The chemical problem at this site was to cover a largely hydrophobic surface, formed by strands and adjoining helices, while accommodating the acidic and polar side chains within and around it. Burying nonpolar groups is generally favorable, but burying a carboxylate without a partner is costly. The target was an antibiotic biosynthesis monooxygenase from Actinomycetes, and the binder was a nanobody. Every structure and binding outcome described here was computed, not measured.

The target sequence was: MSLVVVATMVPKPEFRDDVIATLEDVIARVHAEDAGCEVYSLNEGPDRLVMIEKWASPEDLQAHSTSPAFQALTAALEGKMAQDMDVQILQPHPAGTPGQGQV

The starting nanobody was: QLQLQESGPGLVKPSETLSLTCTVSGGSIKVLYLYWGWIRQPPGKGLEWIGHIYYRGRADYNPSLENRVTISVDTSKNQFSLKLSSVTAADTAVYYCARLIVLGPGNYIELVRGQGTLVTVSS

Numbering ran sequentially along each chain, without an antibody scheme. In the starting model, Y33 of the binder's CDR1 lay among target residues V5, A7, L61, H64, F70 and V87 and hydrogen-bonded to E53. Its neighbors V31, L32 and L34 rested along the target's helical S65, T66 and F70. In CDR2, R56 formed a salt bridge with target D84. CDR3 spread I101, L103, I109 and L111 over a patch including target M1, L3, P58 and I89, while its R99 hydrogen-bonded to target Q62. A script made each mutant from the incumbent, the best design up to that point.

The first mutant combined V31L in CDR1 with I101Y and V112L in CDR3, and it was a far poorer predicted binder than the start. V31 had rested on target S65 and T66, I101 had fitted among target L3, P58, L61 and I89, and V112 had only grazed target Q62. No reliable complex emerged. Tyrosine may have been too large for the space at 101, although its effect was not isolated.

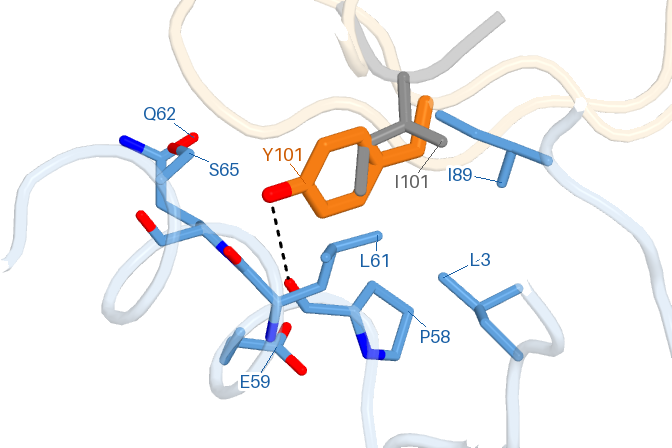
I101Y is shown near target L3, P58, L61 and I89, with the old side chain gray, the new one orange and target residues blue. In every panel, a dashed line is a polar contact in that particular model; the discussion ignores those that don't recur across predictions.

The calculation strongly disfavored L34K, R56T and L111V, one mutation in each binding loop. The leucines had covered target S65, P58 and Q62, and the arginine had paired with target D84. The mutant could not be placed with confidence. Threonine could not supply that salt bridge, and an added charge at 34 or shorter reach at 111 may also have hurt.

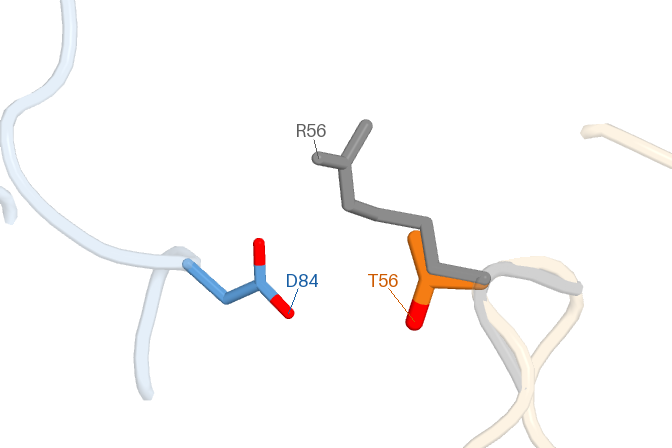
R56T is shown beside target D84, with the mutant laid onto the earlier design's pose.

L32I in CDR1, A59S in CDR2 and G104A in CDR3 together gave a better predicted binder. Where L32 had touched target F70, I32 also reached T74 and M85. Binder Y33 exchanged contact with target A7 for S65, on which binder L34 no longer packed. Positions 59 and 104 made no consistent contact before or after. Broader packing at 32 was a plausible contributor, but the credit belonged to the set, which became the incumbent.

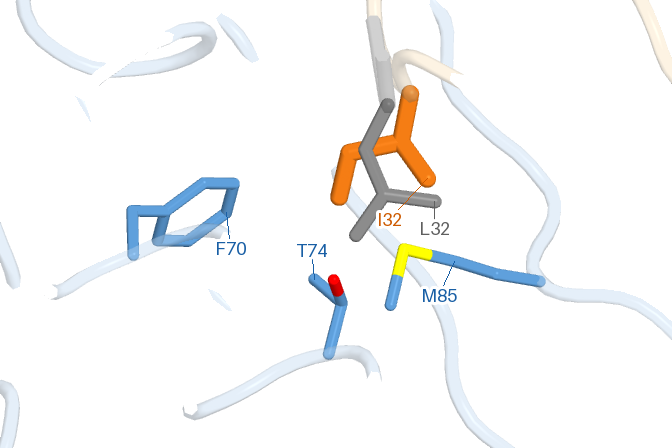
L32I is shown with target F70, T74 and M85.

With L103H and L111N in CDR3, the nanobody became a much poorer predicted binder. L103 had lain on the target's strand residues I89 and L90, and L111 on its helical P58 and Q62. The new arrangement was uncertain, but both replacements were more polar and probably less suited to covering these surfaces.

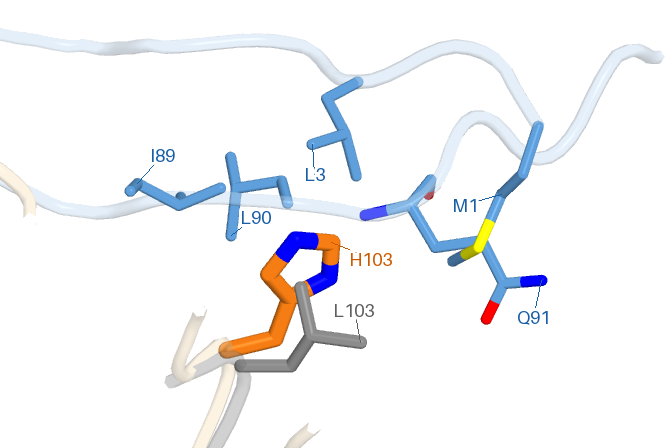
L103H is overlaid on the earlier pose near target I89, L90 and Q91.

Y33W in CDR1, paired with R58Q in CDR2, was heavily disfavored by the calculation. Y33 had nestled against target V5, L61, S65 and V87 while bonding to E53, whereas R58 had no regular partner. No dependable pose was found. Suspicion fell mainly on the tryptophan, whose larger ring system could not reproduce the position of the tyrosine hydroxyl.

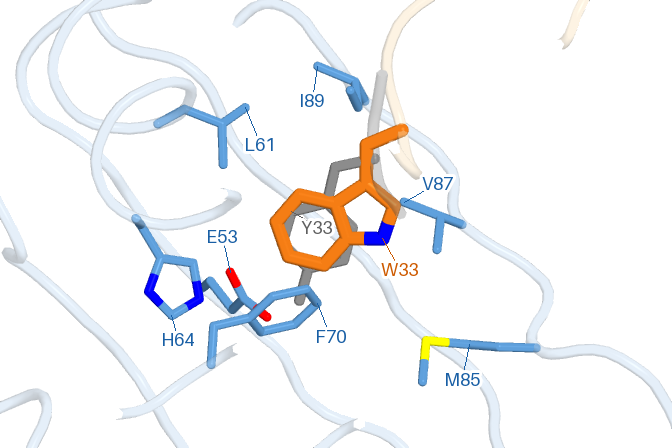
Y33W is shown among target E53, L61, H64, F70 and V87.

The mutant carrying L34T and L111D was a far poorer predicted binder. L34 had only brushed target Q62, S65 and T66, while L111 had packed against target P58 and Q62. The prediction left the new contacts unresolved. Aspartate at 111 would have put a charge where leucine had covered a proline ring, a likely penalty consistent with the earlier asparagine mutant.

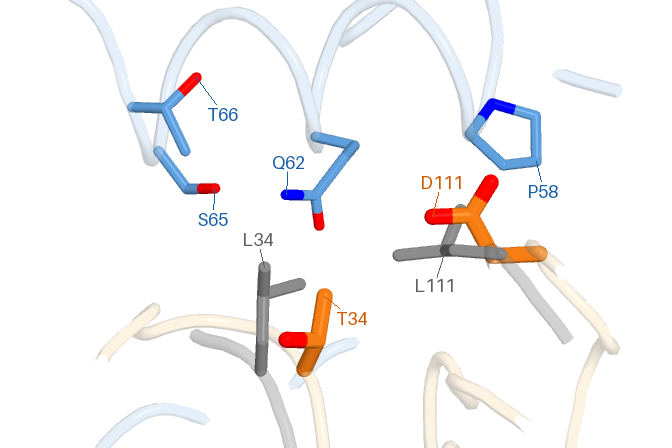
L111D and L34T are shown with target P58, Q62, S65 and T66.

L34V, R56Q and R99K came next, and the calculation disfavored them by a wide margin. The arginines had engaged target D84 and Q62, while L34 had made only glancing contact. Without a trustworthy pose, the explanation rested on chemistry: glutamine lacked the charge for a salt bridge, and lysine kept the charge but not arginine's reach or hydrogen-bonding geometry. Either could have mattered.

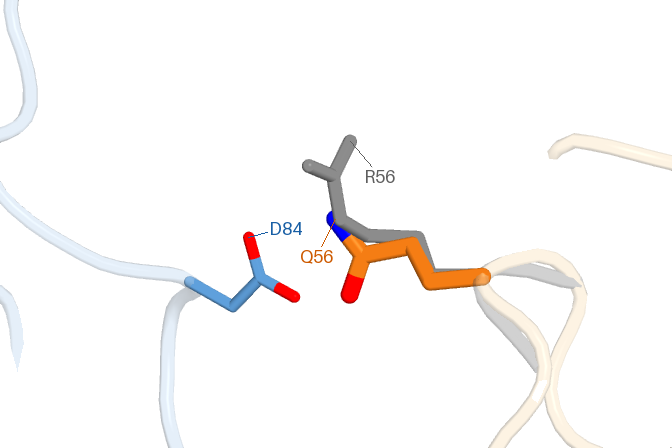
R56Q is superimposed on the earlier pose beside target D84.

Combining L34N in CDR1 with R99L and V102F in CDR3 produced a much poorer predicted binder. R99 had hydrogen-bonded to target Q62, which a leucine side chain could not do. L34 had skimmed the target helix and V102 had skimmed target I89. The mutant had no well-defined placement, so the missing donor could not be separated from added polarity at 34 or bulk at 102.

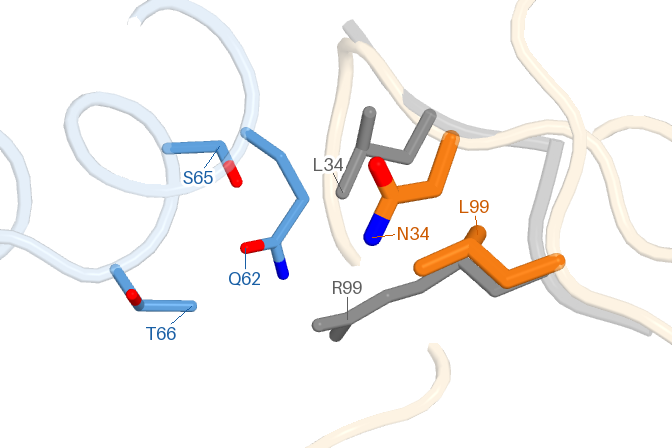
L34N and R99L are shown near target Q62, S65 and T66.

R58N in CDR2 with I109V in CDR3 was disfavored by the calculation. Neither residue at 58 held a steady contact. I109 had touched target M1, L3 and P58, and valine, one carbon smaller, kept M1 and P58 but lost L3. That suggested the full length of isoleucine was useful on this nonpolar patch.

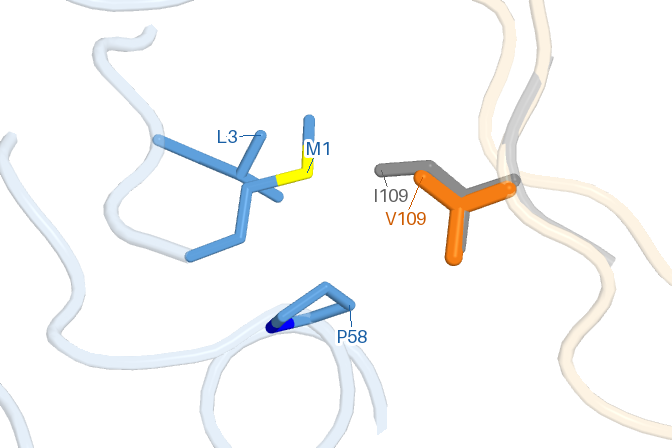
I109V is shown against target M1, L3 and P58.

K30R in CDR1 and Y54N in CDR2 yielded a better predicted binder. K30 had lacked a stable partner, whereas R30 formed a salt bridge with E78 on a target helix, perhaps because its longer side chain and broad guanidinium group met the carboxylate more easily. Position 54 had no lasting contact in either form, though an indirect contribution remained possible. Both mutations passed into the new incumbent.

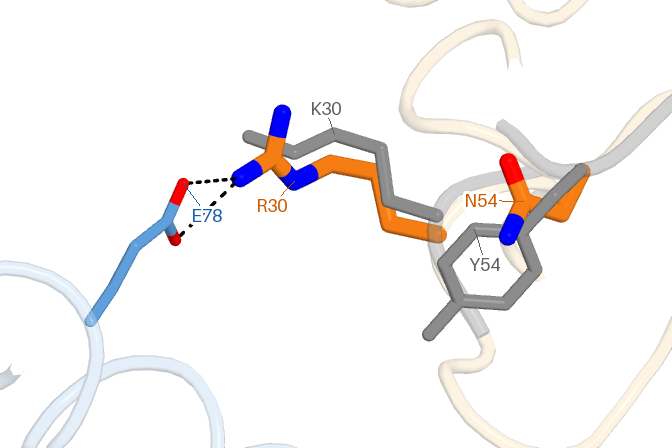
K30R and Y54N are shown with target E78.

The CDR3 pair L103K and V112I was strongly disfavored by the calculation. K103 retained the leucine's contact with target I89, lost L90 and gained a hydrogen bond to Q91. Position 112 still only grazed target Q62, and binder I101 picked up target L61. The gains apparently did not repay the lost packing and the cost of bringing a charge onto a hydrophobic strand surface.

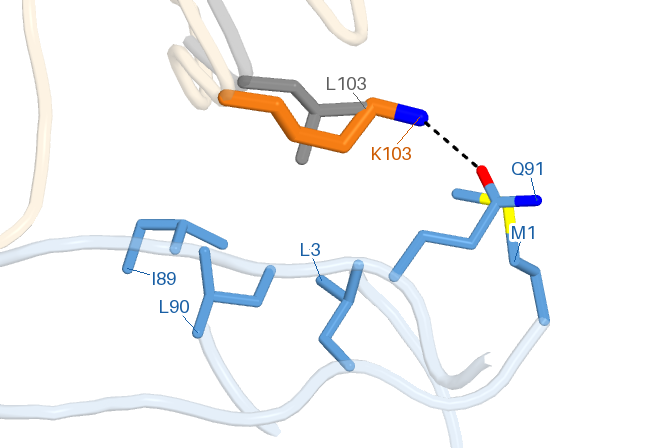
L103K is shown near target I89, L90 and Q91.

Making I32L and Y33F in CDR1 gave a poorer predicted binder. F33 kept the ring's contacts with target V5, L61, S65, F70 and V87 but, lacking a hydroxyl, lost E53. L32 traded target F70 for V87, and binder L111 slipped off target P58. Leaving the target carboxylate without its hydrogen bond was the likeliest cost, though the mutations were not separated.

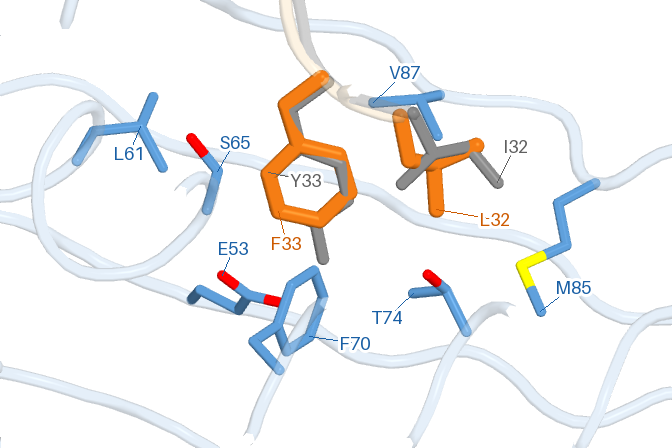
Y33F and I32L are shown with target E53, F70, T74, M85 and V87.

At the same positions, I32R and Y33N made a far poorer predicted binder. I32 had covered target F70, T74 and M85, and Y33 had occupied the adjoining pocket leading to target E53. No convincing complex was obtained. A charged residue on that patch and a small amide in place of the ring probably removed much of the hydrophobic fit.

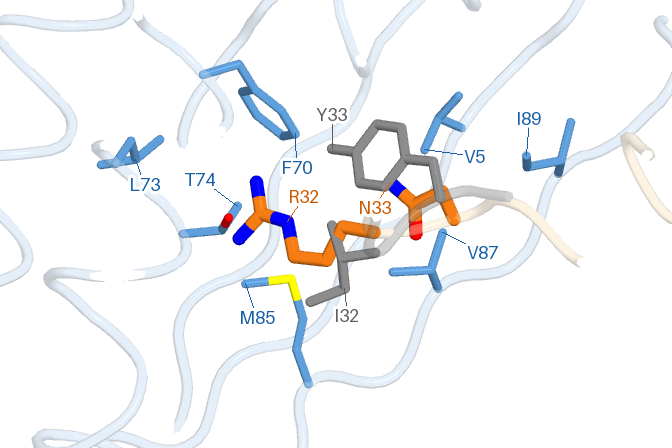
Y33N and I32R are laid onto the earlier pose near target V5, F70, T74, M85 and V87.

The calculation sharply disfavored R30D with L34I, both in CDR1. R30 had paired with target E78, while L34 had lightly touched target S65 and T66. The mutant's position was undetermined, but aspartate would have replaced an attraction with possible repulsion between acids. A cost from the branched isoleucine could not be excluded.

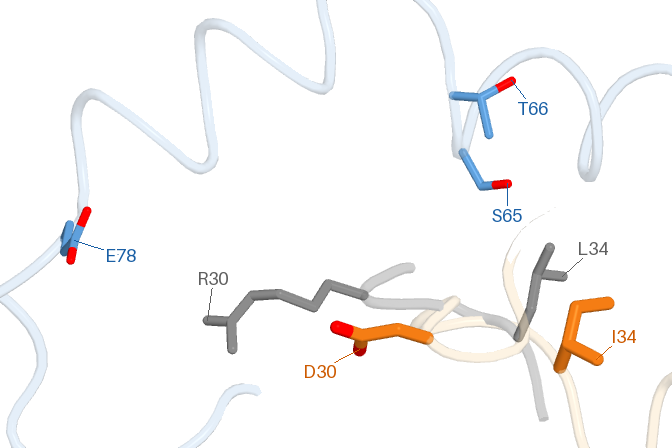
R30D and L34I are shown with target S65, T66 and E78.

Another CDR1 mutant, with R30Y, Y33F and L34V, was a much poorer predicted binder. It removed the groups that had bonded to target E78 and E53 and shortened the leucine near target S65 and T66. No new contacts could be trusted. The setback exceeded that of the earlier mutant containing Y33F, suggesting a further cost at 30 or 34.

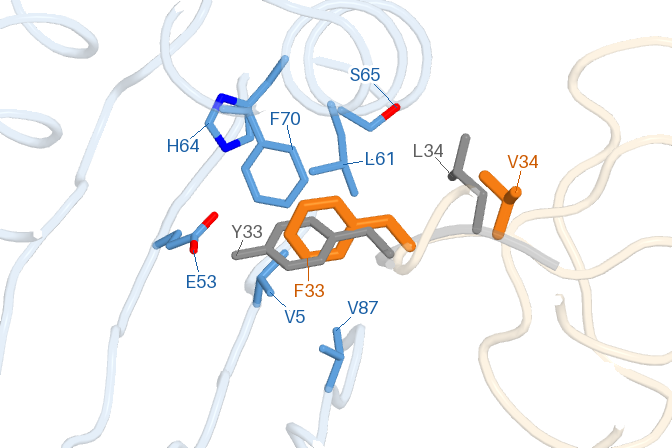
Y33F and L34V are shown near target E53, L61, S65 and F70.

R58P and D60K in CDR2, with V102A in CDR3, left predicted binding about the same. Proline gave up a faint contact with target D86, position 60 remained unengaged, and alanine grazed target I89 as valine had. Elsewhere, binder R30 gained a backbone hydrogen bond with target Q71 and binder R99 packed against target Q62, while binder R56 and L103 lost packing on target D84 and L90, respectively. These shifts may have offset one another, and the incumbent stayed.

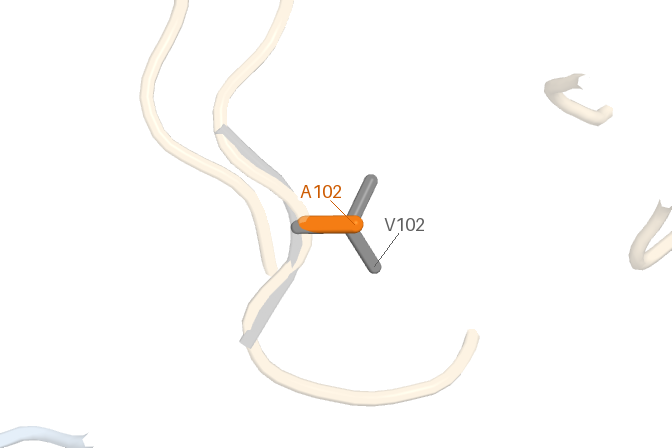
V102A is shown with no target residue close enough to draw.

I101W and L111M in CDR3 were greatly disfavored by the calculation. I101 had sat against target L3, P58 and I89, and L111 against target P58 and Q62. The model did not settle on a credible pose. As with tyrosine earlier, a large aromatic group at 101 may have crowded the interface, though the more flexible methionine could have shared the blame.

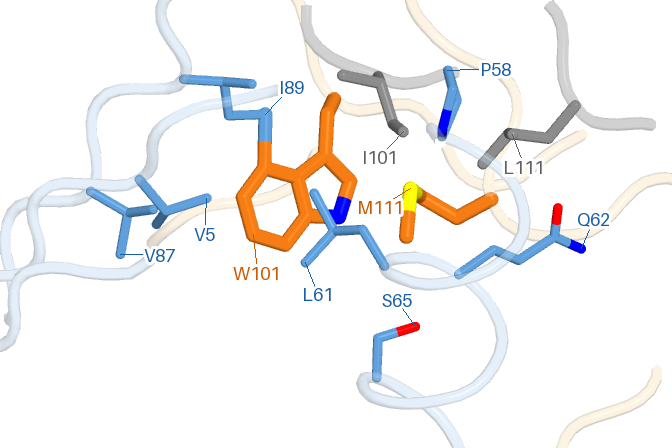
I101W and L111M are shown among target P58, L61, Q62 and I89.

G57K and D60E in CDR2, together with the CDR3 reversion A104G, were neither clearly favored nor disfavored by the calculation. None of these positions contacted the target consistently before or after. Binder R58 gained a salt bridge to target D84, but with no evident net benefit, and the mutations were not kept.

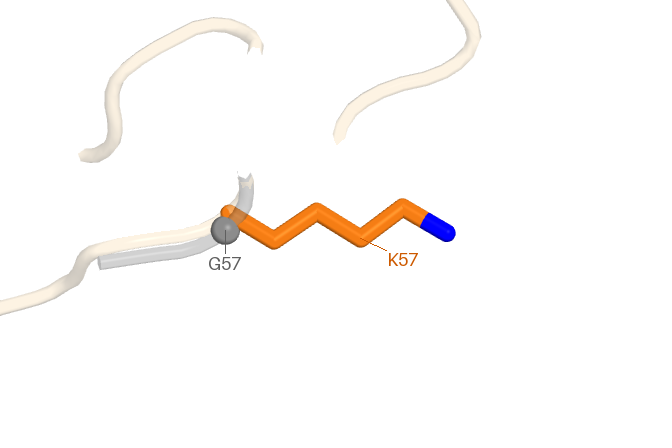
G57K is shown with no target residue within drawing range.

I32L and Y35S in CDR1 made a better predicted binder, which became the incumbent. L32 kept the isoleucine's contacts with target F70, T74 and M85 and added V87. Neither residue at 35 engaged the target steadily. Leucine at 32 had also appeared in less favored designs, so it was not simply superior to isoleucine. Removing the nearby ring at 35 may have let the loop settle differently, but the contacts did not establish this.

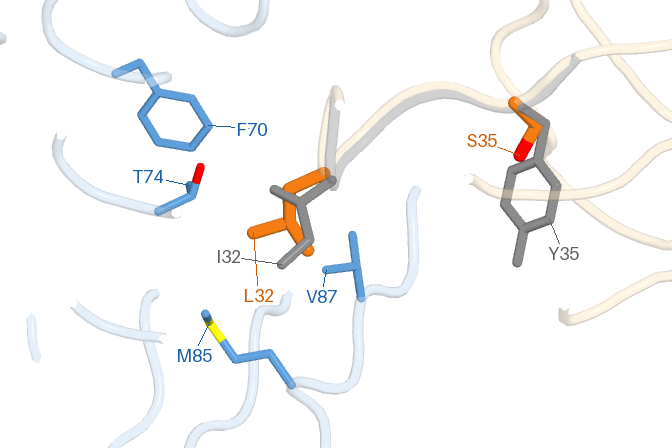
I32L and Y35S are shown with target F70, T74, M85 and V87.

That mutant was the best design overall, a far better predicted binder than the start, with a confidently modelled interface. It carried K30R, Y35S, Y54N, A59S and G104A, with position 32 back at its original leucine.

Its sequence was: QLQLQESGPGLVKPSETLSLTCTVSGGSIRVLYLSWGWIRQPPGKGLEWIGHINYRGRSDYNPSLENRVTISVDTSKNQFSLKLSSVTAADTAVYYCARLIVLAPGNYIELVRGQGTLVTVSS

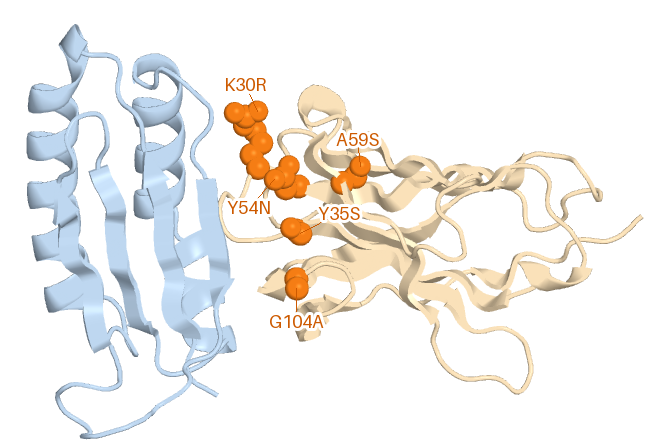
The whole final complex is shown with the target pale blue, the binder pale orange and side chains that differ from the start as orange spheres.

The predictions favored a binder with a closely fitted hydrophobic center and polar partners for the target's acids. In CDR1, that meant tyrosine at 33, with its ring among target V5, L61, F70 and V87 and its hydroxyl on E53, and an aliphatic residue at 32 spanning target F70, T74 and M85. In CDR3, it meant medium-sized aliphatic side chains, I101, L103, I109 and L111, over target M1, L3, P58, I89 and L90. Around this center, the best model had binder R30 paired with target E78, binder R56 bridging target E78 and D84, and binder Y55 and R99 hydrogen-bonding to target E78 and Q62, respectively.

The calculation disfavored mutants with large aromatics at 101, polar or charged residues at 103 or 111, a shorter side chain at 109, any tested replacement of Y33, or loss of the interface arginines. Every mutant that altered L34 also fared badly, despite its light contact. Because mutations always came in groups, these were patterns rather than isolated effects. The predictions left the most freedom at binder positions 57 to 60 and 104, and otherwise favored preserving the tyrosine, the aliphatic packing and the positive charges facing the target's acidic rim.